Substitutions in a nanobody against ribonuclease VapC

The target is ribonuclease VapC from Actinomycetota: MTRYLLDTNILLYARGGEHPYRDPCRATLLASRDGRLSLEASVEVVQEYAHVLLRRGDDRATILDEVDEVRAMLRLLEFDTDVLTVTTELLWSYADLGVRDAVHAATAIEADIDRVLSTDRVFDLVHEVNRVDPTDPELMPRS

The starting nanobody, numbered sequentially rather than by an antibody scheme: QVQLVESGGGLVQPGRSLRLSCAASGYDISDDIIAWYRQAPGKQRELVASIFTGHDIYYADSVKGRFTISRDNGKNTVYLQMNSLKPEDTAVYYCNVIWVDYWGQGTQVTVSS

The predicted pose of the binder on its target:
Amino acid sequence: MTRYLLDTNILLYARGGEHPYRDPCRATLLASRDGRLSLEASVEVVQEYAHVLLRRGDDRATILDEVDEVRAMLRLLEFDTDVLTVTTELLWSYADLGVRDAVHAATAIEADIDRVLSTDRVFDLVHEVNRVDPTDPELMPRS
Amino acid sequence: QVQLVESGGGLVQPGRSLRLSCAASGYDISDDIIAWYRQAPGKQRELVASIFTGHDIYYADSVKGRFTISRDNGKNTVYLQMNSLKPEDTAVYYCNVIWVDYWGQGTQVTVSS
């Protein structure tokens, strides 16, 4: 089964208001929960998501329930010093790459995952990975 | 209290440009997904563009290459630069903060000879 590294923005679109990306992003998360997609993510995705929920003003119980739900949908990958080394190399190589996106790309590289599921086109600039858009029809082909 | 105020609309001839602004108060939009929608009379509201980060930008097919969304976090403001305007761009334009699903009052854009 093809493995995809999840960028945080997939969660934000899936859990946000109306947007053309909302339903495609929701479908990928449900597919991962059902074992129809293999979505993996840095543990930093969960931290980023929790931060966004706190800033929105959600209460702690709601935030923790959302975190548990996200953890059930994803296989989480560690952020360690090997990932950090690749992160800093990517930051040197790609001026437009932000630190959080570099962590996600580095996590994919270190886990031997060549596909990054993201709406952020900055990943198109990173030669080491291939960005997959959540609206890509090949992402969830009919069996 | 969250307020979104759209401005910059008006009446212009086809081929001309307008710049819309969406200024937020009572809520920091710096790390949020901000969208511009439009609604023409008798039609459903449609997304025009959205921005999360500098490279996480969405455009409807009908406006790609003509419209540019941008943000100034220092002013808590999002912009829509609309170039090469066409009569079919005539609509009320609204901004929306997707996470909190909050909407402005809208600004009228009319493109007519």
């Amino acid at each position: 089964m093809t493995r995809y590294l999840l960028d945080t923005n997939i969660l934000l679109y899936a859990r946000g208001g109306e947007h053309p990306y909302r339903d495609p992003c929701r479908a990928t998360l449900l597919a991962s929960r059902d074992g129809r997609l293999s979505l993996e993510a840095s543990v930093e995705v969960v931290q980023e998501y929790a931060h966004v929920l706190l800033r929105r003003g959600d209460d702690r119980a709601t935030i923790l329930d959302e975190v548990d739900e996200v953890r059930a949908m994803l296989r989480l990958l560690e952020f360690d010093t090997d990932v950090l080394t690749v992160t800093t190399e990517l930051l040197w190589s790609y001026a437009d790459l932000g630190v959080r996106d570099a962590v996600h790309a580095a996590t994919a590289i270190e886990a031997d995952i060549d596909r990054v599921l993201s709406t952020d086109r900055v990943f198109d600039l990173v030669h080491e990975v291939n960005r997959v858009d959540p609206t890509d029809p090949e992402l969830m082909p009919r069996s | 209290q969250v307020q979104l105020v759209e401005s910059g609309g008006g009446l212009v001839q086809p081929g001309r440009s307008l710049r819309l602004s969406c200024a937020a108060s009572g809520y920091d939009i710096s790390d949020d997904i901000i969208a511009w929608y439009r609604q023409a009379p008798g039609k459903q509201r449609e997304l025009v563009a959205s921005i999360f980060t500098g490279h996480d930008i969405y455009y409807a097919d009908s406006v790609k290459g003509r419209f540019t969304i941008s943000r100034d976090n220092g002013k808590n403001t999002v912009y829509l630069q609309m170039n090469s305007l066409k009569p079919e761009d005539t609509a009320v334009y609204y901004c929306n903060v997707i996470w909190v699903d909050y909407w402005g009052q809208g600004t009228q854009v009319t493109v007519s000879s």

All structures and binding changes described here are predicted by computer, not measured in a laboratory.

What happens with leucine in place of the binder's Tyr58, which lies against the target's His19, Pro20 and Tyr21, and valine in place of Ile98, which touches target Gly16, Gly17 and His19? Computed binding goes up, and this design becomes the reference, the best so far, on which new designs are built and judged. Leu58 gives up target His19, while Val98 gives up Gly16 but keeps a backbone hydrogen bond to Gly17. These contacts do not explain the gain.

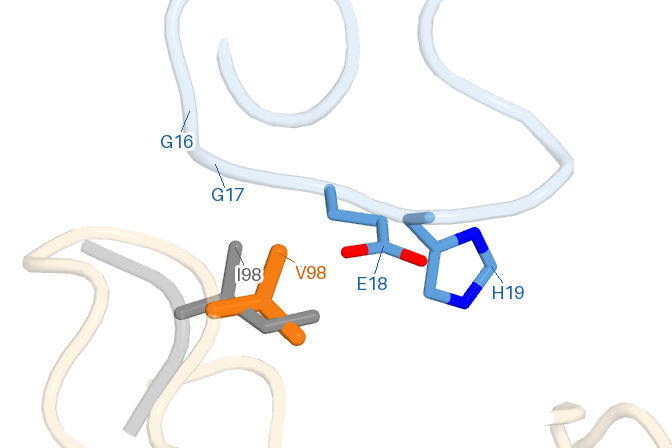
Valine (orange) in place of Ile98 (gray), with target residues Gly16 to His19 in blue. Only one of the repeated predictions is pictured each time, with dashes for its possible hydrogen bonds; the text follows the consensus of the predictions, so the two can differ.

What about threonine in place of His55, which rests on target Asp96, Arg121 and Val122, and aspartate in place of Val100, which touches target Arg56? Predicted binding holds steady, and the reference stays. Thr55 hydrogen-bonds to target Asp120 and Asp100 forms a salt bridge with Arg56, perhaps offsetting the packing lost at position 55.

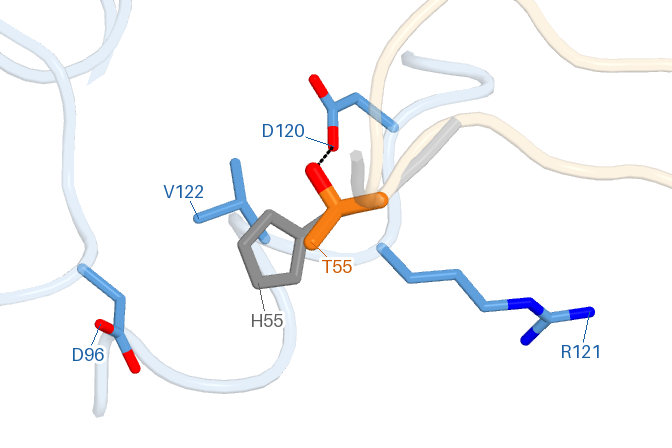
Threonine in place of His55, with target Asp96, Asp120, Arg121 and Val122.

Suppose instead we have arginine in place of His55, isoleucine in place of Val100, and glutamate in place of Asp31, which grazes target Arg55? The trio is predicted to strengthen binding and becomes the reference. Glu31 forms a salt bridge with target Arg100, while the binder's new arginine pairs with Asp96 and reaches Leu125. Ile100 stays on target Arg56. The added charge pairs plausibly help, though neither is tested alone.

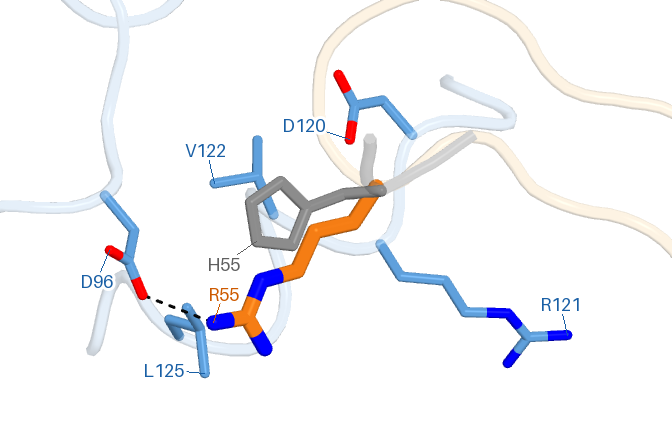
Arginine in place of His55, with target Asp96, Arg121, Val122 and Leu125.

The binder's Phe52 touches target Asn9 and Leu12, Trp99 covers a patch including target Val52 and Arg56, and Ile34 has no lasting contact. What follows from leucine in place of Phe52, asparagine in place of Trp99, methionine in place of Ile34 and histidine back in place of Arg55? Computed binding goes up, and all four carry forward. Leu52 keeps the same partners, Asn99 hardly meets the target, and Met34 still has no steady contact. Thr53 gains a hydrogen bond to target Asp120, but with a salt bridge and much packing gone, the contacts leave the improvement unexplained.

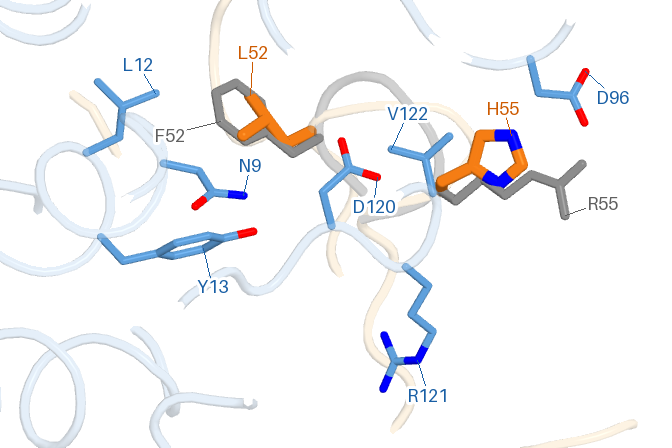
Histidine in place of Arg55 and leucine in place of Phe52, with target Asn9, Leu12, Asp96 and Arg121.

How does the binder fare with isoleucine in place of Leu52, beside target Asn9 and Leu12, and phenylalanine in place of Leu58, on target Pro20 and Tyr21? The pair is predicted to weaken binding and is dropped. Phe58 adds target His19, but Ile52 shifts from Leu12 to Tyr13, and neighboring Thr53 loses its hydrogen bond. Branching close to the backbone may fit position 52 poorly.

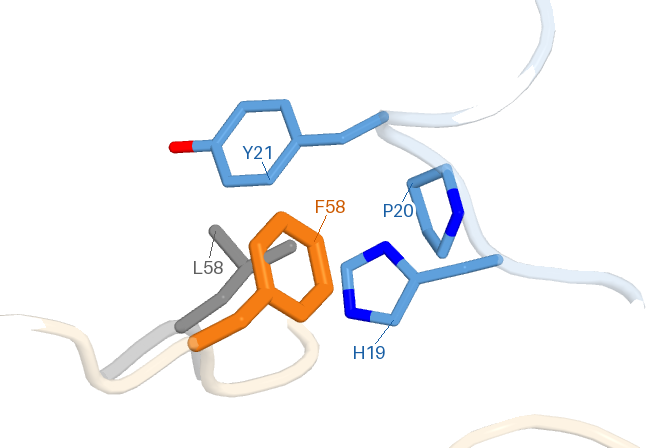
Phenylalanine in place of Leu58, with target His19, Pro20 and Tyr21.

The binder's Asp56 hydrogen-bonds to target Asn9, Tyr13 and Thr119, its Asp32 pairs with target Arg55, and its Asp101 touches target Gly17. What comes of lysine in place of Asp56, glutamate in place of Asp32 and glutamine in place of Asp101? Computed binding goes down sharply. No reliable bound arrangement emerges, so new contacts cannot be read. Lysine is a likely culprit, since it is longer than aspartate and its charged tip cannot accept hydrogen bonds.

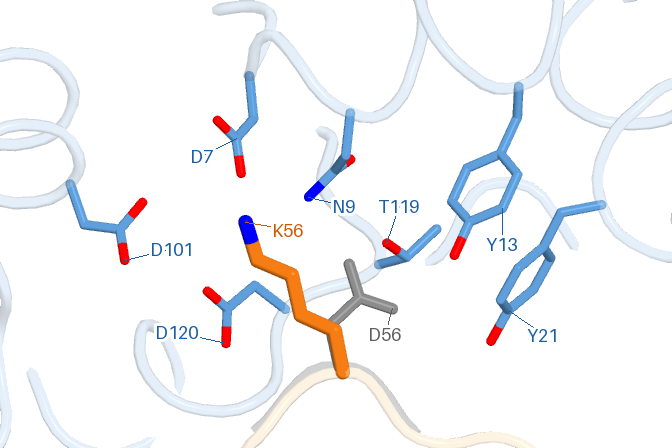
Lysine in place of Asp56, with target Asn9, Tyr13, Thr119 and Asp120.

What of phenylalanine in place of Leu52 (on target Leu12), tyrosine in place of both His55 (on Val122) and Leu58 (on Pro20), and valine in place of the loosely engaged Asn99? Predicted binding is about the same, so the reference stands. Tyr55 hydrogen-bonds to target Asp96, Tyr58 reaches His19, and Val99 joins Phe52 against Leu12. These rings seem to fit, but extra contact need not bring a gain.

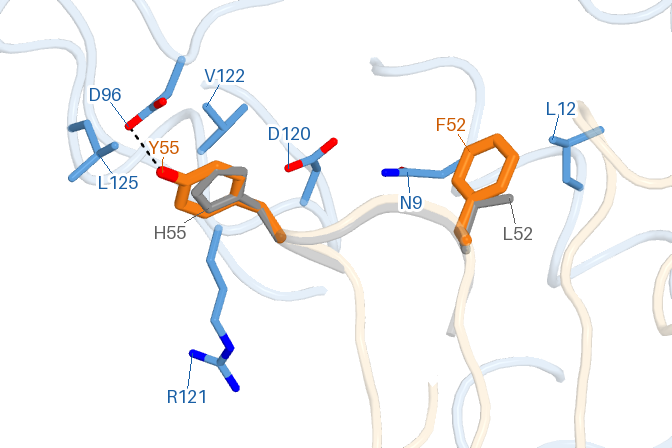
Tyrosine in place of His55 and phenylalanine in place of Leu52, with target Asn9, Leu12, Asp96 and Leu125.

And tryptophan in place of Leu52, by target Asn9 and Leu12, with lysine in place of Leu58, by target Pro20 and Tyr21? This design is predicted to weaken binding greatly. Both residues keep their partners, so contacts alone say little. Tryptophan may be too bulky, or lysine's charge may be costly against two largely nonpolar rings.

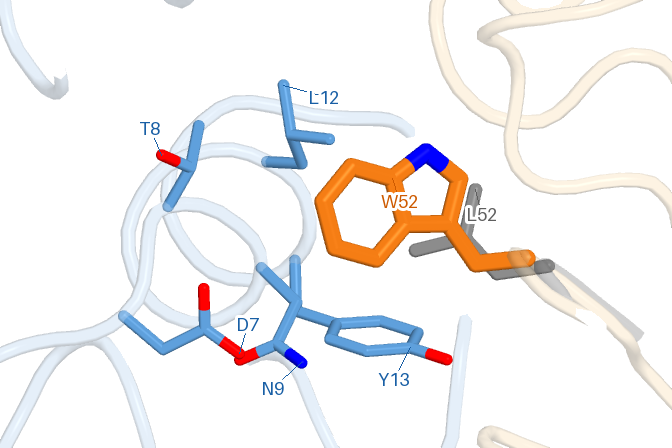
Tryptophan in place of Leu52, with target Asn9, Leu12 and Tyr13.

What changes with aspartate in place of Glu31, the partner of target Arg100, and threonine in place of Ile33, which leans on target Leu12 and Tyr13? Computed binding goes down. Asp31 keeps the salt bridge. Thr33 leaves Leu12 and hydrogen-bonds to Tyr13, while the binder's Asp56 loses its bonds to Tyr13 and Asn9, suggesting that the new hydroxyl disturbs that network.

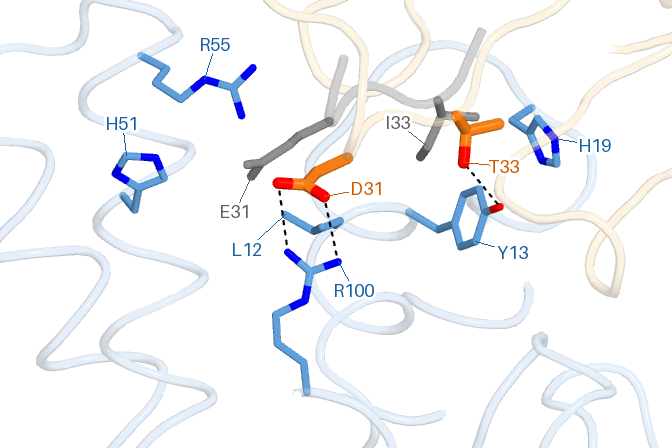
Threonine in place of Ile33 and aspartate in place of Glu31, with target Leu12, Tyr13 and Arg100.

The binder's Asn99 only brushes target Gly16, Val52 and Arg56. How does arginine in place of Asn99 do, alongside lysine in place of Leu58, on target Pro20 and Tyr21? Computed binding goes down steeply. Arg99 sits near target Arg56, where the positive charges probably repel. Lys58 keeps its partners but has now appeared in two large losses, so it may share the blame.

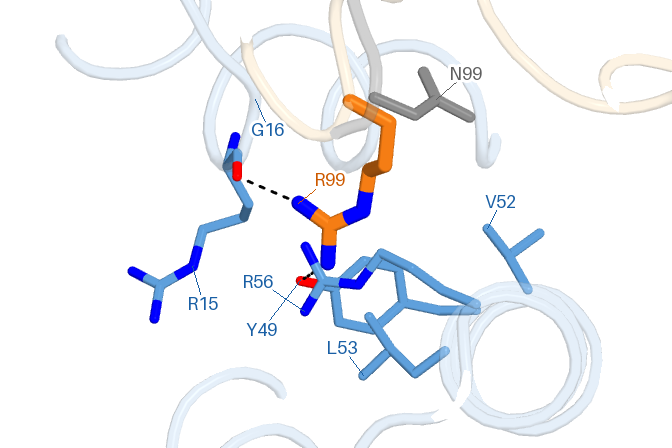
Arginine in place of Asn99, with target Arg15, Val52 and Arg56.

What do two amides do, glutamine in place of Leu52 and asparagine in place of Asp56, where both old residues contact target Asn9? They are predicted to weaken binding severely. Gln52 scarcely reaches target Asn9 and Leu12, and Asn56 keeps its hydrogen bond to Thr119 but loses those to Asn9 and Tyr13. Asparagine nearly matches aspartate in shape, so the carboxylate itself may matter, as may the lost leucine packing.

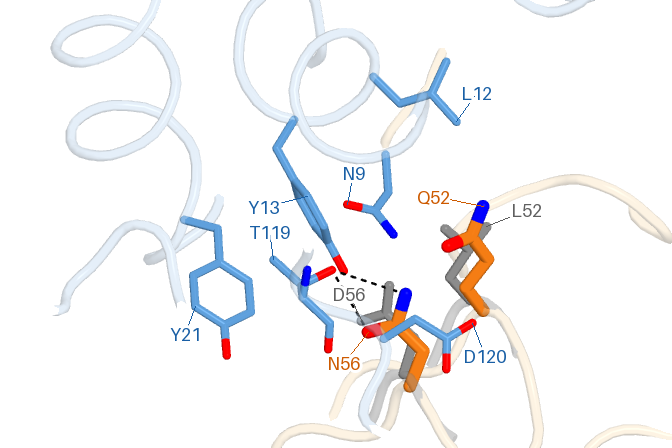
Asparagine in place of Asp56 and glutamine in place of Leu52, with target Asn9, Leu12, Tyr13 and Thr119.

What if the acid moves within that patch, with aspartate in place of Leu52 and valine in place of Asp56, plus valine in place of Ile100, on target Arg56? Computed binding goes down a long way. Val100 keeps its contact, and Asp52 hydrogen-bonds to target Asn9 but leaves Leu12. Val56 merely touches target Asp120. The relocated acid apparently cannot replace the original hydrogen bonds.

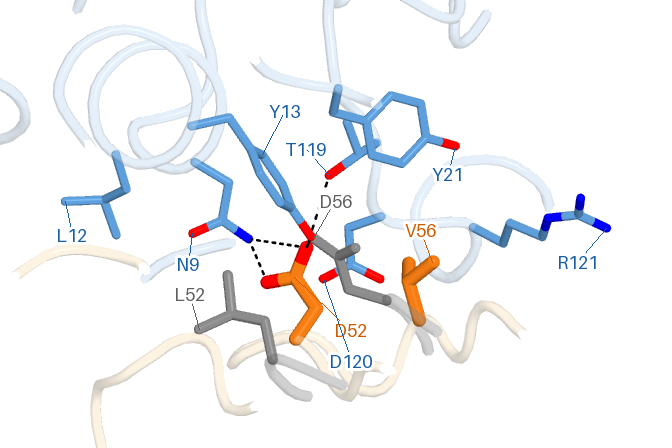
Valine in place of Asp56 and aspartate in place of Leu52, with target Asn9, Leu12, Tyr13 and Asp120.

How about phenylalanine in place of Ile33 (on target Leu12 and Tyr13), tyrosine in place of His55 (on Asp96) and threonine in place of Leu58 (on Pro20 and Tyr21)? Together they are predicted to weaken binding markedly. Phe33 trades target Leu12 for His19, Thr58 touches only His19, and Val98 loses its backbone bond to target Gly17. Tyr55 makes the same contacts as when it was tolerated earlier, which points toward the other two substitutions.

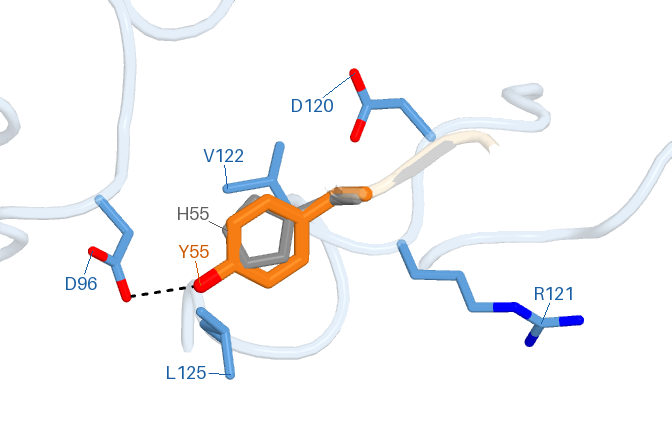
Tyrosine in place of His55, with target Asp96, Arg121, Val122 and Leu125.

What results from serine in place of Thr53, which hydrogen-bonds to target Asp120, and proline in place of Asp56, which bonds to Asn9, Tyr13 and Thr119? Computed binding goes down heavily. Neither new residue holds a stable contact, and His55 loses its backbone bond to target Arg121. Proline restricts the backbone and may reshape this whole binder loop, CDR2.

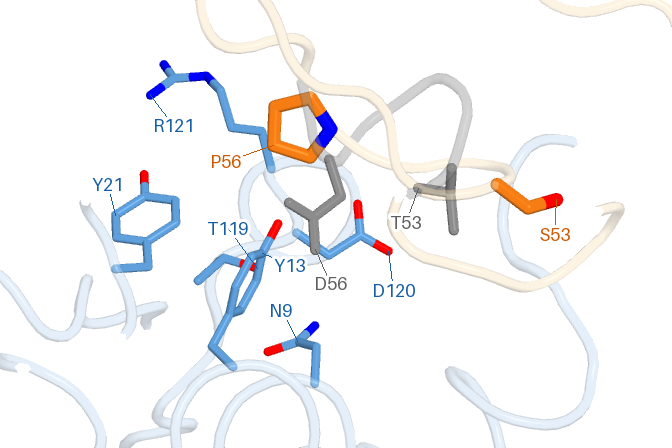
Proline in place of Asp56 and serine in place of Thr53, with target Asn9, Tyr13, Thr119 and Asp120.

The binder's Tyr27 skims target Arg55 and Arg56, Ile57 bonds through its backbone to target Arg121, and Leu58 rests on Pro20 and Tyr21. What happens with glycine in place of Ile57 and phenylalanine in place of both Tyr27 and Leu58? The combination is predicted to weaken binding substantially. Phe27 has no lasting contact, Gly57 keeps the backbone bond and Phe58 adds target His19, but Asp56 loses its bond to Asn9. Glycine may loosen the loop, although Phe58 also featured in an earlier loss.

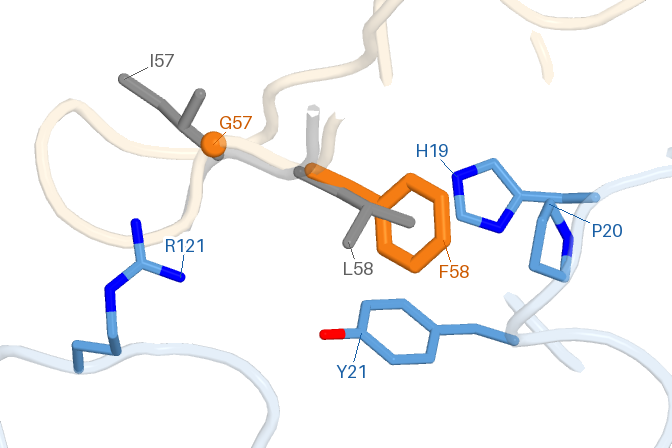
Phenylalanine in place of Leu58 and glycine in place of Ile57, with target His19, Pro20, Tyr21 and Arg121.

What about glutamate in place of Ser30, at the fringe of target Arg55, and phenylalanine in place of His55, on target Asp96, Arg121 and Val122? Computed binding is essentially unchanged, and the reference remains. Glu30 stays peripheral, while Phe55 keeps histidine's contacts and adds target Leu125. Position 55 again looks permissive, perhaps because its backbone bond to Arg121 needs no particular side chain.

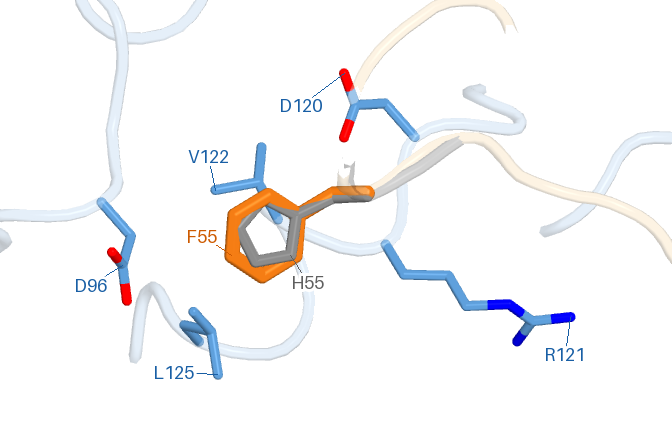
Phenylalanine in place of His55, with target Asp96, Arg121, Val122 and Leu125.

How does the design fare with valine in place of Ile33 and tyrosine in place of Asp56, where both old residues lie against target Tyr13? Computed binding goes down drastically, and the binder cannot be placed with confidence. A large ring probably does not fit the polar site that aspartate fills, though valine may contribute.

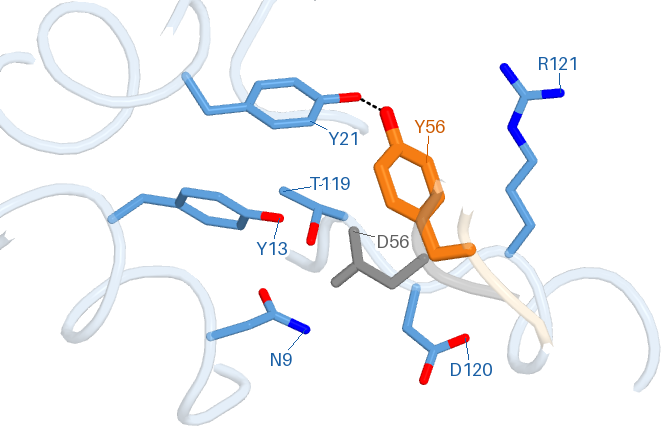
Tyrosine in place of Asp56, with target Asn9, Tyr13, Thr119 and Asp120.

The best design overall is the fourth, predicted to bind far better than the start, with a confidently modelled interface. It carries the new residues Glu31, Met34, Leu52, Leu58, Val98, Asn99 and Ile100: QVQLVESGGGLVQPGRSLRLSCAASGYDISEDIMAWYRQAPGKQRELVASILTGHDILYADSVKGRFTISRDNGKNTVYLQMNSLKPEDTAVYYCNVVNIDYWGQGTQVTVSS

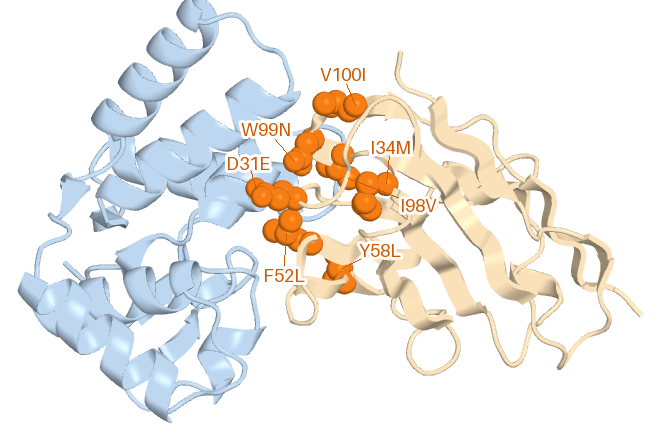
The final complex, with the target pale blue, the binder pale orange and side chains that differ from the start as orange spheres.

Because substitutions always come in groups here, each position's preference is an inference. Above all, the predictions favor keeping the binder's Asp56, hydrogen-bonded to target Asn9, Tyr13 and Thr119, since every design that replaces it fares much worse. Around it they favor Thr53, Ile57 and nonpolar packing: isoleucine at 33 and leucine or phenylalanine at 52 against target Leu12, and leucine or tyrosine at 58 against target Pro20 and Tyr21. Acidic residues at binder positions 31 and 32 pair with target Arg100 and Arg55, and Val98 holds target Gly17 through its backbone.

Binder position 55 accepts varied side chains, and 99 does not need a large one. The predictions argue against polar residues or tryptophan at 52, threonine or phenylalanine at 33, lysine at 58, a positive charge at 99 beside target Arg56, and proline at 56 or glycine at 57, which may disturb the shape of CDR2.